# Fitting a helical minibinder to a DJ-1/PfpI domain

How does a binder grip a surface where tyrosine rings and prolines lie among exposed backbone groups? The rings invite nonpolar contact, while the backbone needs hydrogen-bond partners to replace any water that is displaced. This is the problem that a loop-rich site on a DJ-1/PfpI domain-containing protein from the Terrabacteria group poses for a 91-residue minibinder. Every structure and every shift in binding described here is computed, with no measurement to confirm it.

Target sequence: MALEVFKMNVAVYLYDGYYETEICIPTLFFSEENLFTIASDQEVVKCVDGRRLLIDKQVKEVKAEEIDVLIIPGGSPIPKEDIFQLIRDCEVKGAIIGGICGGVDYLAYAGILENRRFTSYYKPDVTYDFLPKSGIMTGSMYESDHKVVSAKPAAYLEFALELYRLSGKLDPKTVPSYLSWFKSPNAFEYK

Starting binder: MKTYEELKEILLEELDRIEELIKEEGGILANFGLKQVERQRKAVEKIDIKEDGERAVISMFSAFSGFLPYYEESSDVLDEVMEELSELNAQ

Each mutant is made from the running best, which at first is the starting binder.

## S62N and D79M

Binder S62, in helix 3, hydrogen-bonds to the backbone of target G75 and rests against Y121. Binder D79, in helix 4, hydrogen-bonds to target Y128. What do S62N and D79M do to affinity?

They are predicted to lower it, and both are dropped. The mutant cannot be placed reliably on the target. Asparagine may crowd the backbone, and methionine cannot replace aspartate's hydrogen bond, but either swap could be responsible.

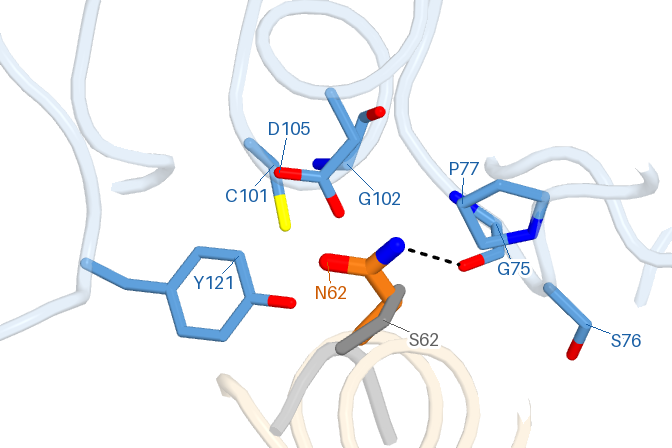
S62N, with the old side chain gray, the new one orange and target residues, including G75, G102 and Y121, blue. Dashes in these pictures mark polar contacts in a single prediction; the discussion ignores those that don't recur across predictions.

## R55Y

Binder R55, in helix 3, lies against target P79. Does R55Y leave binding unchanged?

No, predicted binding rises sharply, and this mutant becomes the running best. Y55 keeps the contact with target P79 and adds Y109, while binder Q36 gains a hydrogen bond to target Y19. A flat ring probably covers the proline and tyrosine better than a flexible, charged arginine does.

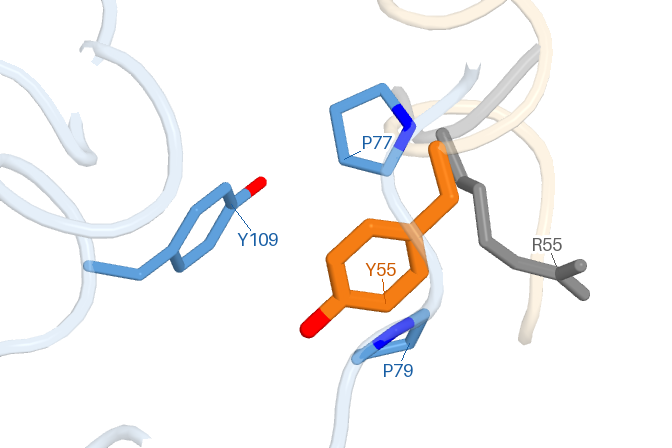
R55Y beside target P77, P79 and Y109.

## Q36Y

Binder Q36 makes its bond to target Y19 from helix 2. If the Q36Y mutant were built, would it beat the running best?

Probably not; it is predicted to fall short, so glutamine stays. Y36 leans on target V48 and gives up the hydrogen bond. Binder S59 gains contact with target S76, but binder F32 and S86 lose target V48 and D129, respectively. This spot seems to suit a slender polar group better than a bulky ring.

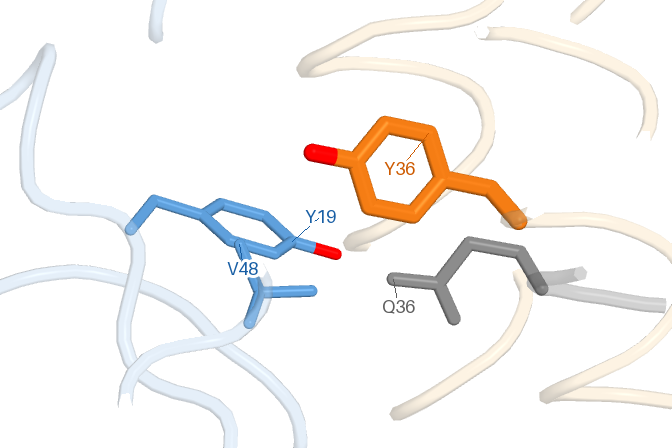
Q36Y with target Y19 and V48.

## E54V, F61I and D79I

In helix 3, binder E54 hydrogen-bonds to target Y109, and binder F61 nestles among target Y121, Y122 and Y128. Binder D79 also bonds to that last tyrosine. Do E54V, F61I and D79I reduce the binder's hold?

Yes, the predicted hold is greatly reduced, and none is kept. No dependable bound arrangement emerges. Removing both hydrogen-bond acceptors and an aromatic ring plausibly leaves the target's tyrosines poorly partnered, though each swap's share is unknown.

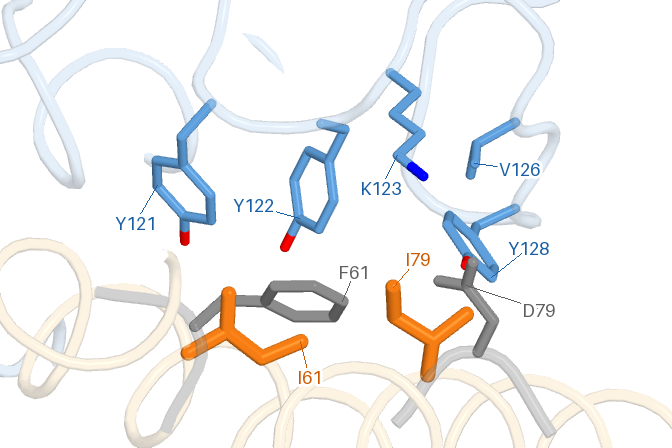
F61I and D79I near target Y121, Y122, K123 and Y128.

## R39L and F61L

Binder R39, in helix 2, only grazes target V48, whereas binder F61 sits in the tyrosine cluster. Do R39L and F61L make the binder less effective?

Yes, far less effective in the prediction, so both are discarded. L39 brushes target G17, and L61 keeps target Y122 and Y128 but loses Y121. Other contacts shift too, with new hydrogen bonds from helix 2 and losses at target V48, S76 and P77. Leucine may be too small to span the cluster, although losing the arginine could also matter.

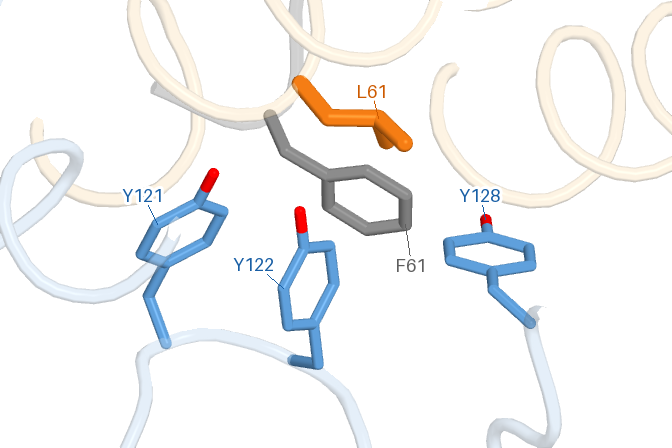
F61L among target Y121, Y122 and Y128.

## F32V, I58V and S75E

Binder F32, in helix 2, covers target Y19 and V48. Binder I58, in helix 3, meets target P77, D105, Y109 and F130, and binder S75, in helix 4, skims target K123. After F32V, I58V and S75E, how well does the binder bind?

Better than before, by prediction, and all three carry forward. V32 lets go of target Y19, V58 lets go of target P77, and E75 lightly touches target Y121 and K123. Binder S59 loses its bond to target S76, but binder Q36 now bonds to that serine and the target's G17 backbone, and also contacts V48. Smaller side chains may let helix 2 settle more favorably, though no single swap can take the credit.

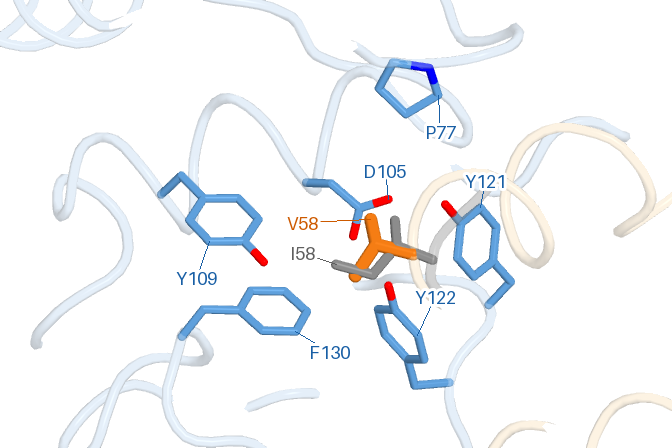
I58V with target residues including P77, D105, Y109 and F130.

## M82L and N89D

In helix 4, binder M82 rests on target Y128, while binder N89 has no lasting partner on the target. What do M82L and N89D do to affinity?

They lower the computed affinity and are set aside. L82 still meets target Y128 and D89 remains out of contact, so the contacts do not explain the loss.

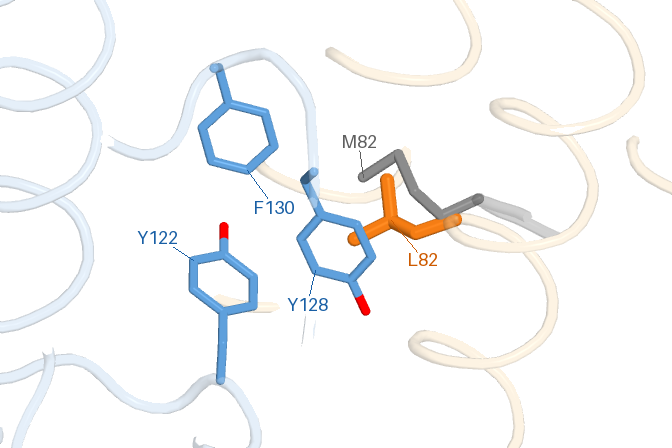
M82L near target Y122, Y128 and F130.

## F67M and E75V

Binder F67, in helix 3, presses against target Y19, and binder E75 just reaches target Y121 and K123. Do F67M and E75V leave binding unchanged?

Yes, predicted binding is about the same, and the running best stands. M67 makes no persistent contact, and V75 only brushes target K123. The ring contact with target Y19 therefore looks dispensable, at least in this pairing.

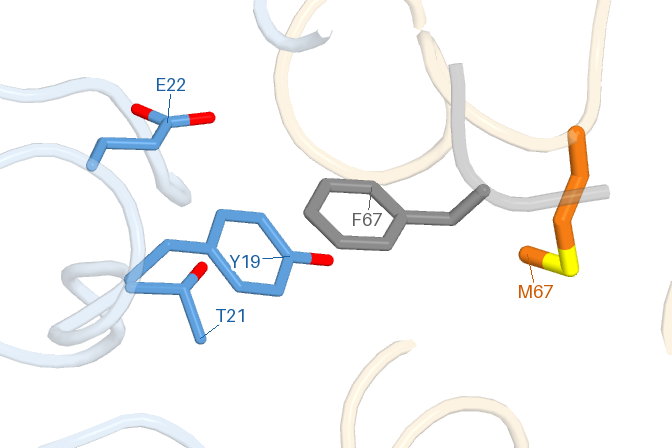
F67M beside target Y19, T21 and E22.

## V32M and S65A

Binder V32 touches target V48, and binder S65, in helix 3, lies against target Y121. Would a mutant with V32M and S65A outdo the running best?

Probably not; it is expected to bind less well, and neither swap stays. M32 reaches both target Y19 and V48, and A65 still meets target Y121. The contacts offer no clear cause, though methionine's flexibility or the missing serine hydroxyl might carry a cost.

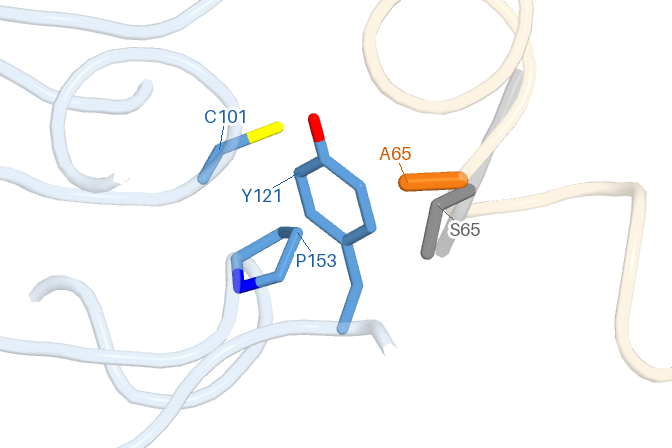
S65A with target C101, Y121 and P153.

## S62T and F67L

Binder S62 now hydrogen-bonds to the backbone of target G75 and G102, fits against P77 and Y121, and bonds to Y121 through its own backbone. Binder F67 contacts target Y19. Do S62T and F67L loosen the hold?

Yes, the modelled hold is much weaker, with no trustworthy placement of the binder, and both are rejected. Since position 67 tolerates methionine in an earlier mutant, suspicion falls on threonine's extra methyl group in a tight space. That would also fit the S62N result, but neither swap at 62 is tested alone.

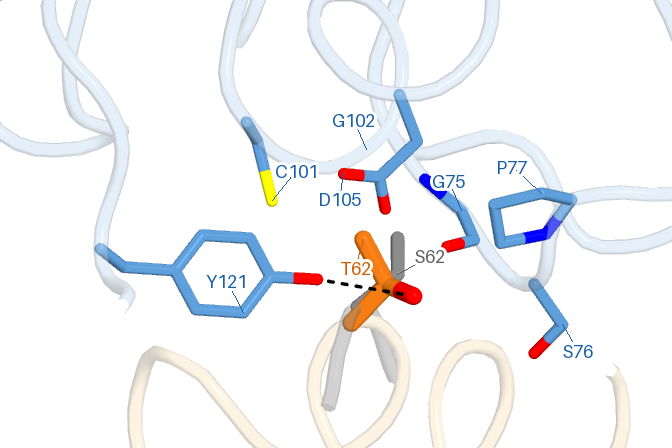
S62T amid target residues including G75, P77, G102 and Y121.

## A43K, G66A and N89D

Binder A43, in helix 2, and N89 have no stable contact with the target, while binder G66, in helix 3, grazes target P153. Do A43K, G66A and N89D make the binder less effective?

Yes, it is predicted to be less effective, and the swaps are left behind. K43 gains a hydrogen bond to the backbone of target P77, while A66 and D89 have no regular partner. The contacts leave the decline unexplained.

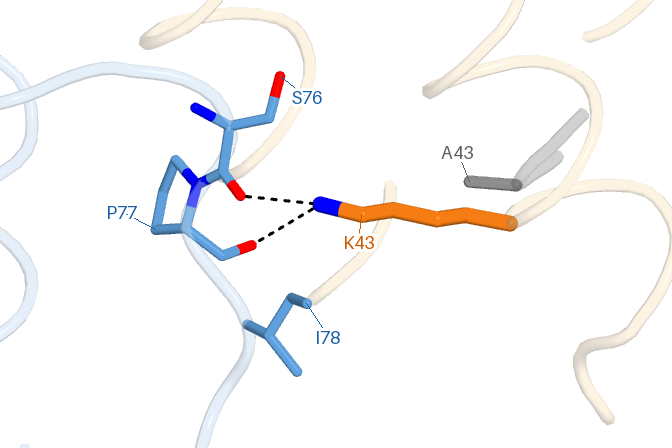
A43K beside target S76, P77 and I78.

## K35R and Q40N

In helix 2, binder K35 hydrogen-bonds to the backbone of target D49, and binder Q40 bonds to target S76. How well does the binder bind after K35R and Q40N?

It is predicted to bind better, making this the running best. R35 bonds to the backbone of both target V48 and D49, and the shorter N40 keeps the bond to target S76. Arginine's broad guanidinium group can bridge neighboring carbonyls, and asparagine has less flexibility to lose on binding. Either or both may account for the gain.

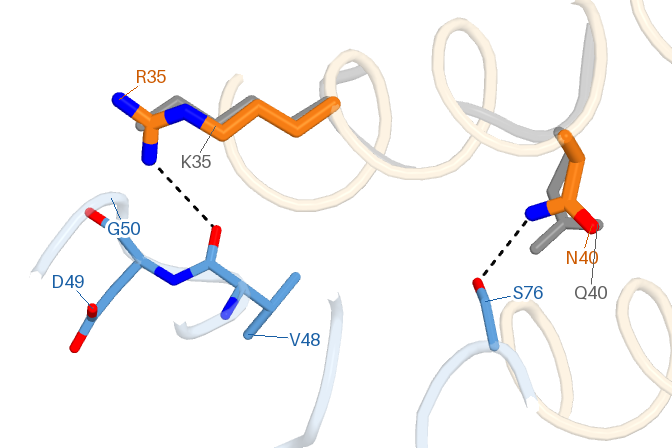
K35R and Q40N with target V48, D49, G50 and S76.

## A43K, G66A and N89D again

In the present running best, binder A43, G66 and N89 all lack a consistent target contact. What do A43K, G66A and N89D do to affinity here?

Nothing meaningful; predicted affinity holds steady, and they are not adopted. K43 bonds to the backbone of target S76 and P77, while the other two stay unengaged. Such bonds may barely repay the cost of ordering a lysine and displacing water. The same swaps are unfavorable in the earlier design, so their effect appears to depend on context.

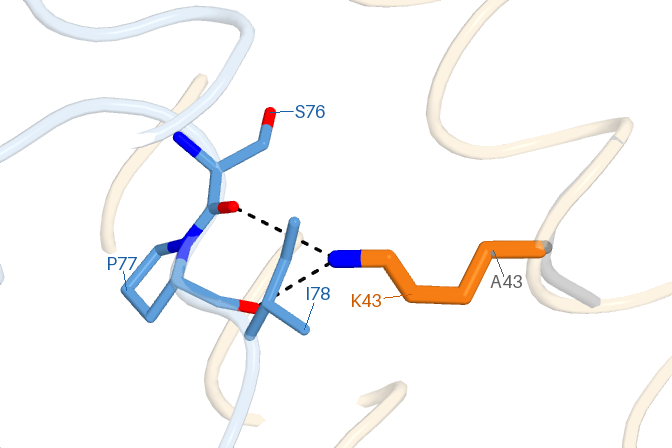
A43K and the target loop residues S76, P77 and I78.

## S86V

Binder S86, in helix 4, bonds to target D129 in the starting design but has no firm partner now. Does S86V leave binding unchanged?

No, computed binding goes down, so serine stays. V86 finds no partner either, and binder R39, on another helix, loses a contact with target S76. Any effect seems indirect, with no local contact to explain it.

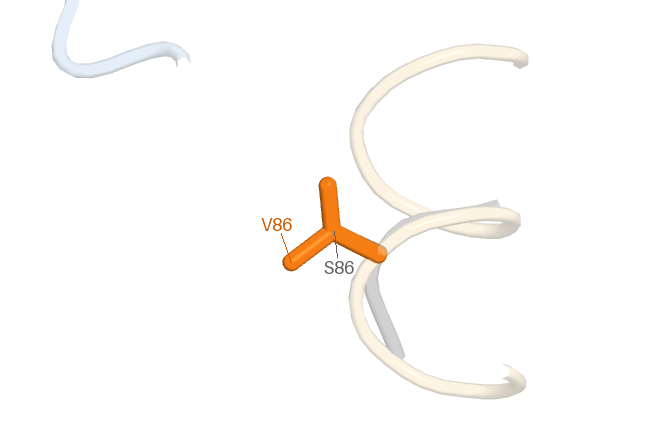
S86V, with no target residue near enough to be drawn.

## R35H, R39H and F61M

Binder R35 bridges the backbone of target V48 and D49, binder R39 lies along target D16, G17 and S76, and binder F61 meets target Y121 and Y122. If built, would a mutant with R35H, R39H and F61M beat the running best?

Probably not; its predicted binding is weaker, and it is dropped. H35 retains only the bond to target V48, and H39 touches only target D16. M61 keeps its tyrosines and adds target Y128, while binder S59 and E75 gain contact with target S76 and K123, respectively. Histidine's shorter reach is a plausible cause, as is the loss of the ring at 61.

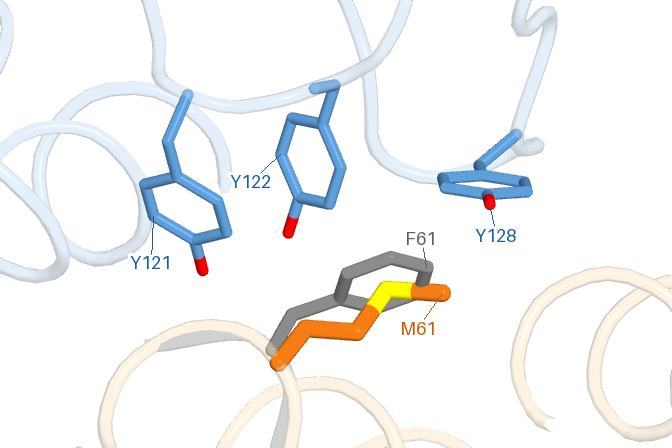
F61M among target Y121, Y122 and Y128.

## A43K, G66A and S86V

None of binder A43, G66 and S86 engages the target steadily. After A43K, G66A and S86V, how well does the binder bind?

About as well as before, according to the prediction, so the running best is retained. K43 bonds to the backbone of target S76 and P77, A66 settles against target P153, and V86 remains free. These additions may offset the cost that S86V shows alone.

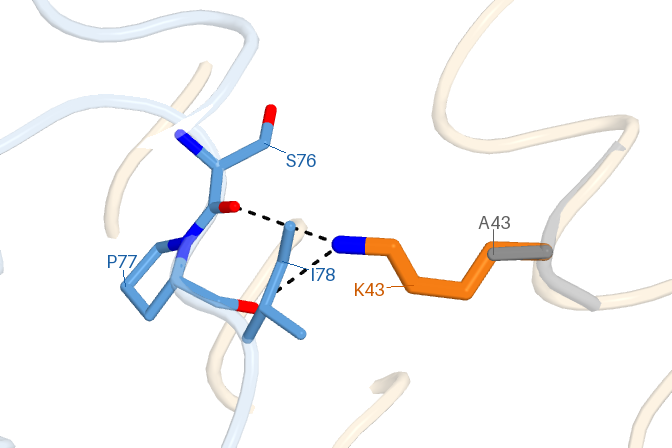
A43K next to target S76, P77 and I78.

## Which design comes out ahead?

The overall best carries F32V, K35R, Q40N, R55Y, I58V and S75E. It is predicted to bind far better than the starting binder, and its interface is modelled with confidence.

Final binder: MKTYEELKEILLEELDRIEELIKEEGGILANVGLRQVERNRKAVEKIDIKEDGEYAVVSMFSAFSGFLPYYEESEDVLDEVMEELSELNAQ

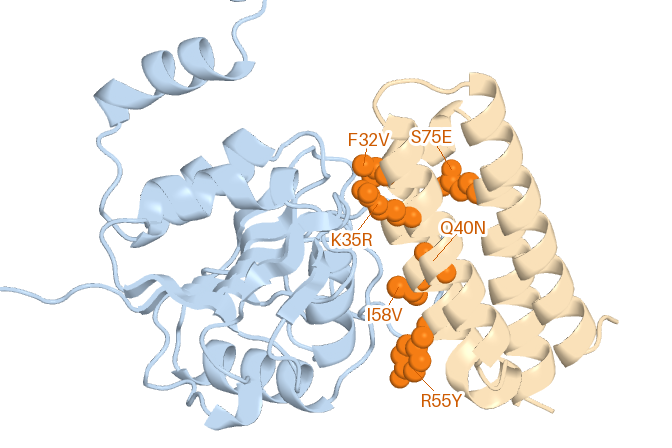
The whole final complex, with the target pale blue, the binder pale orange and side chains that differ from the start as orange spheres.

## What does this target want from a binder?

On binder helix 2, the predictions favor polar groups that reach the target's backbone and hydroxyls: arginine at 35 for target V48 and D49, glutamine at 36 for target G17, Y19 and S76, and an amide at 40 for target S76. A compact valine at 32 and a long arginine at 39 accompany them.

On helix 3, they favor tyrosine at 55 against target P79 and Y109, the one gain traced to a single swap. They also favor phenylalanine at 61 among the target's tyrosines, a small serine at 62 beside its glycine backbones and valine at 58, though that evidence comes from combined swaps. Binder E54 and D79 hydrogen-bond to target Y109 and Y128, binder M82 covers the latter ring, and binder D76 forms a salt bridge with target K123.

The predictions argue against a bulky ring at 36 and, less directly, against larger residues at 62, nonaromatic ones at 61, histidines at 35 and 39, and nonpolar replacements for the acids at 54 and 79. An added contact is not enough by itself: lysine at 43 makes new hydrogen bonds in every mutant that carries it, yet none of them is predicted to bind better.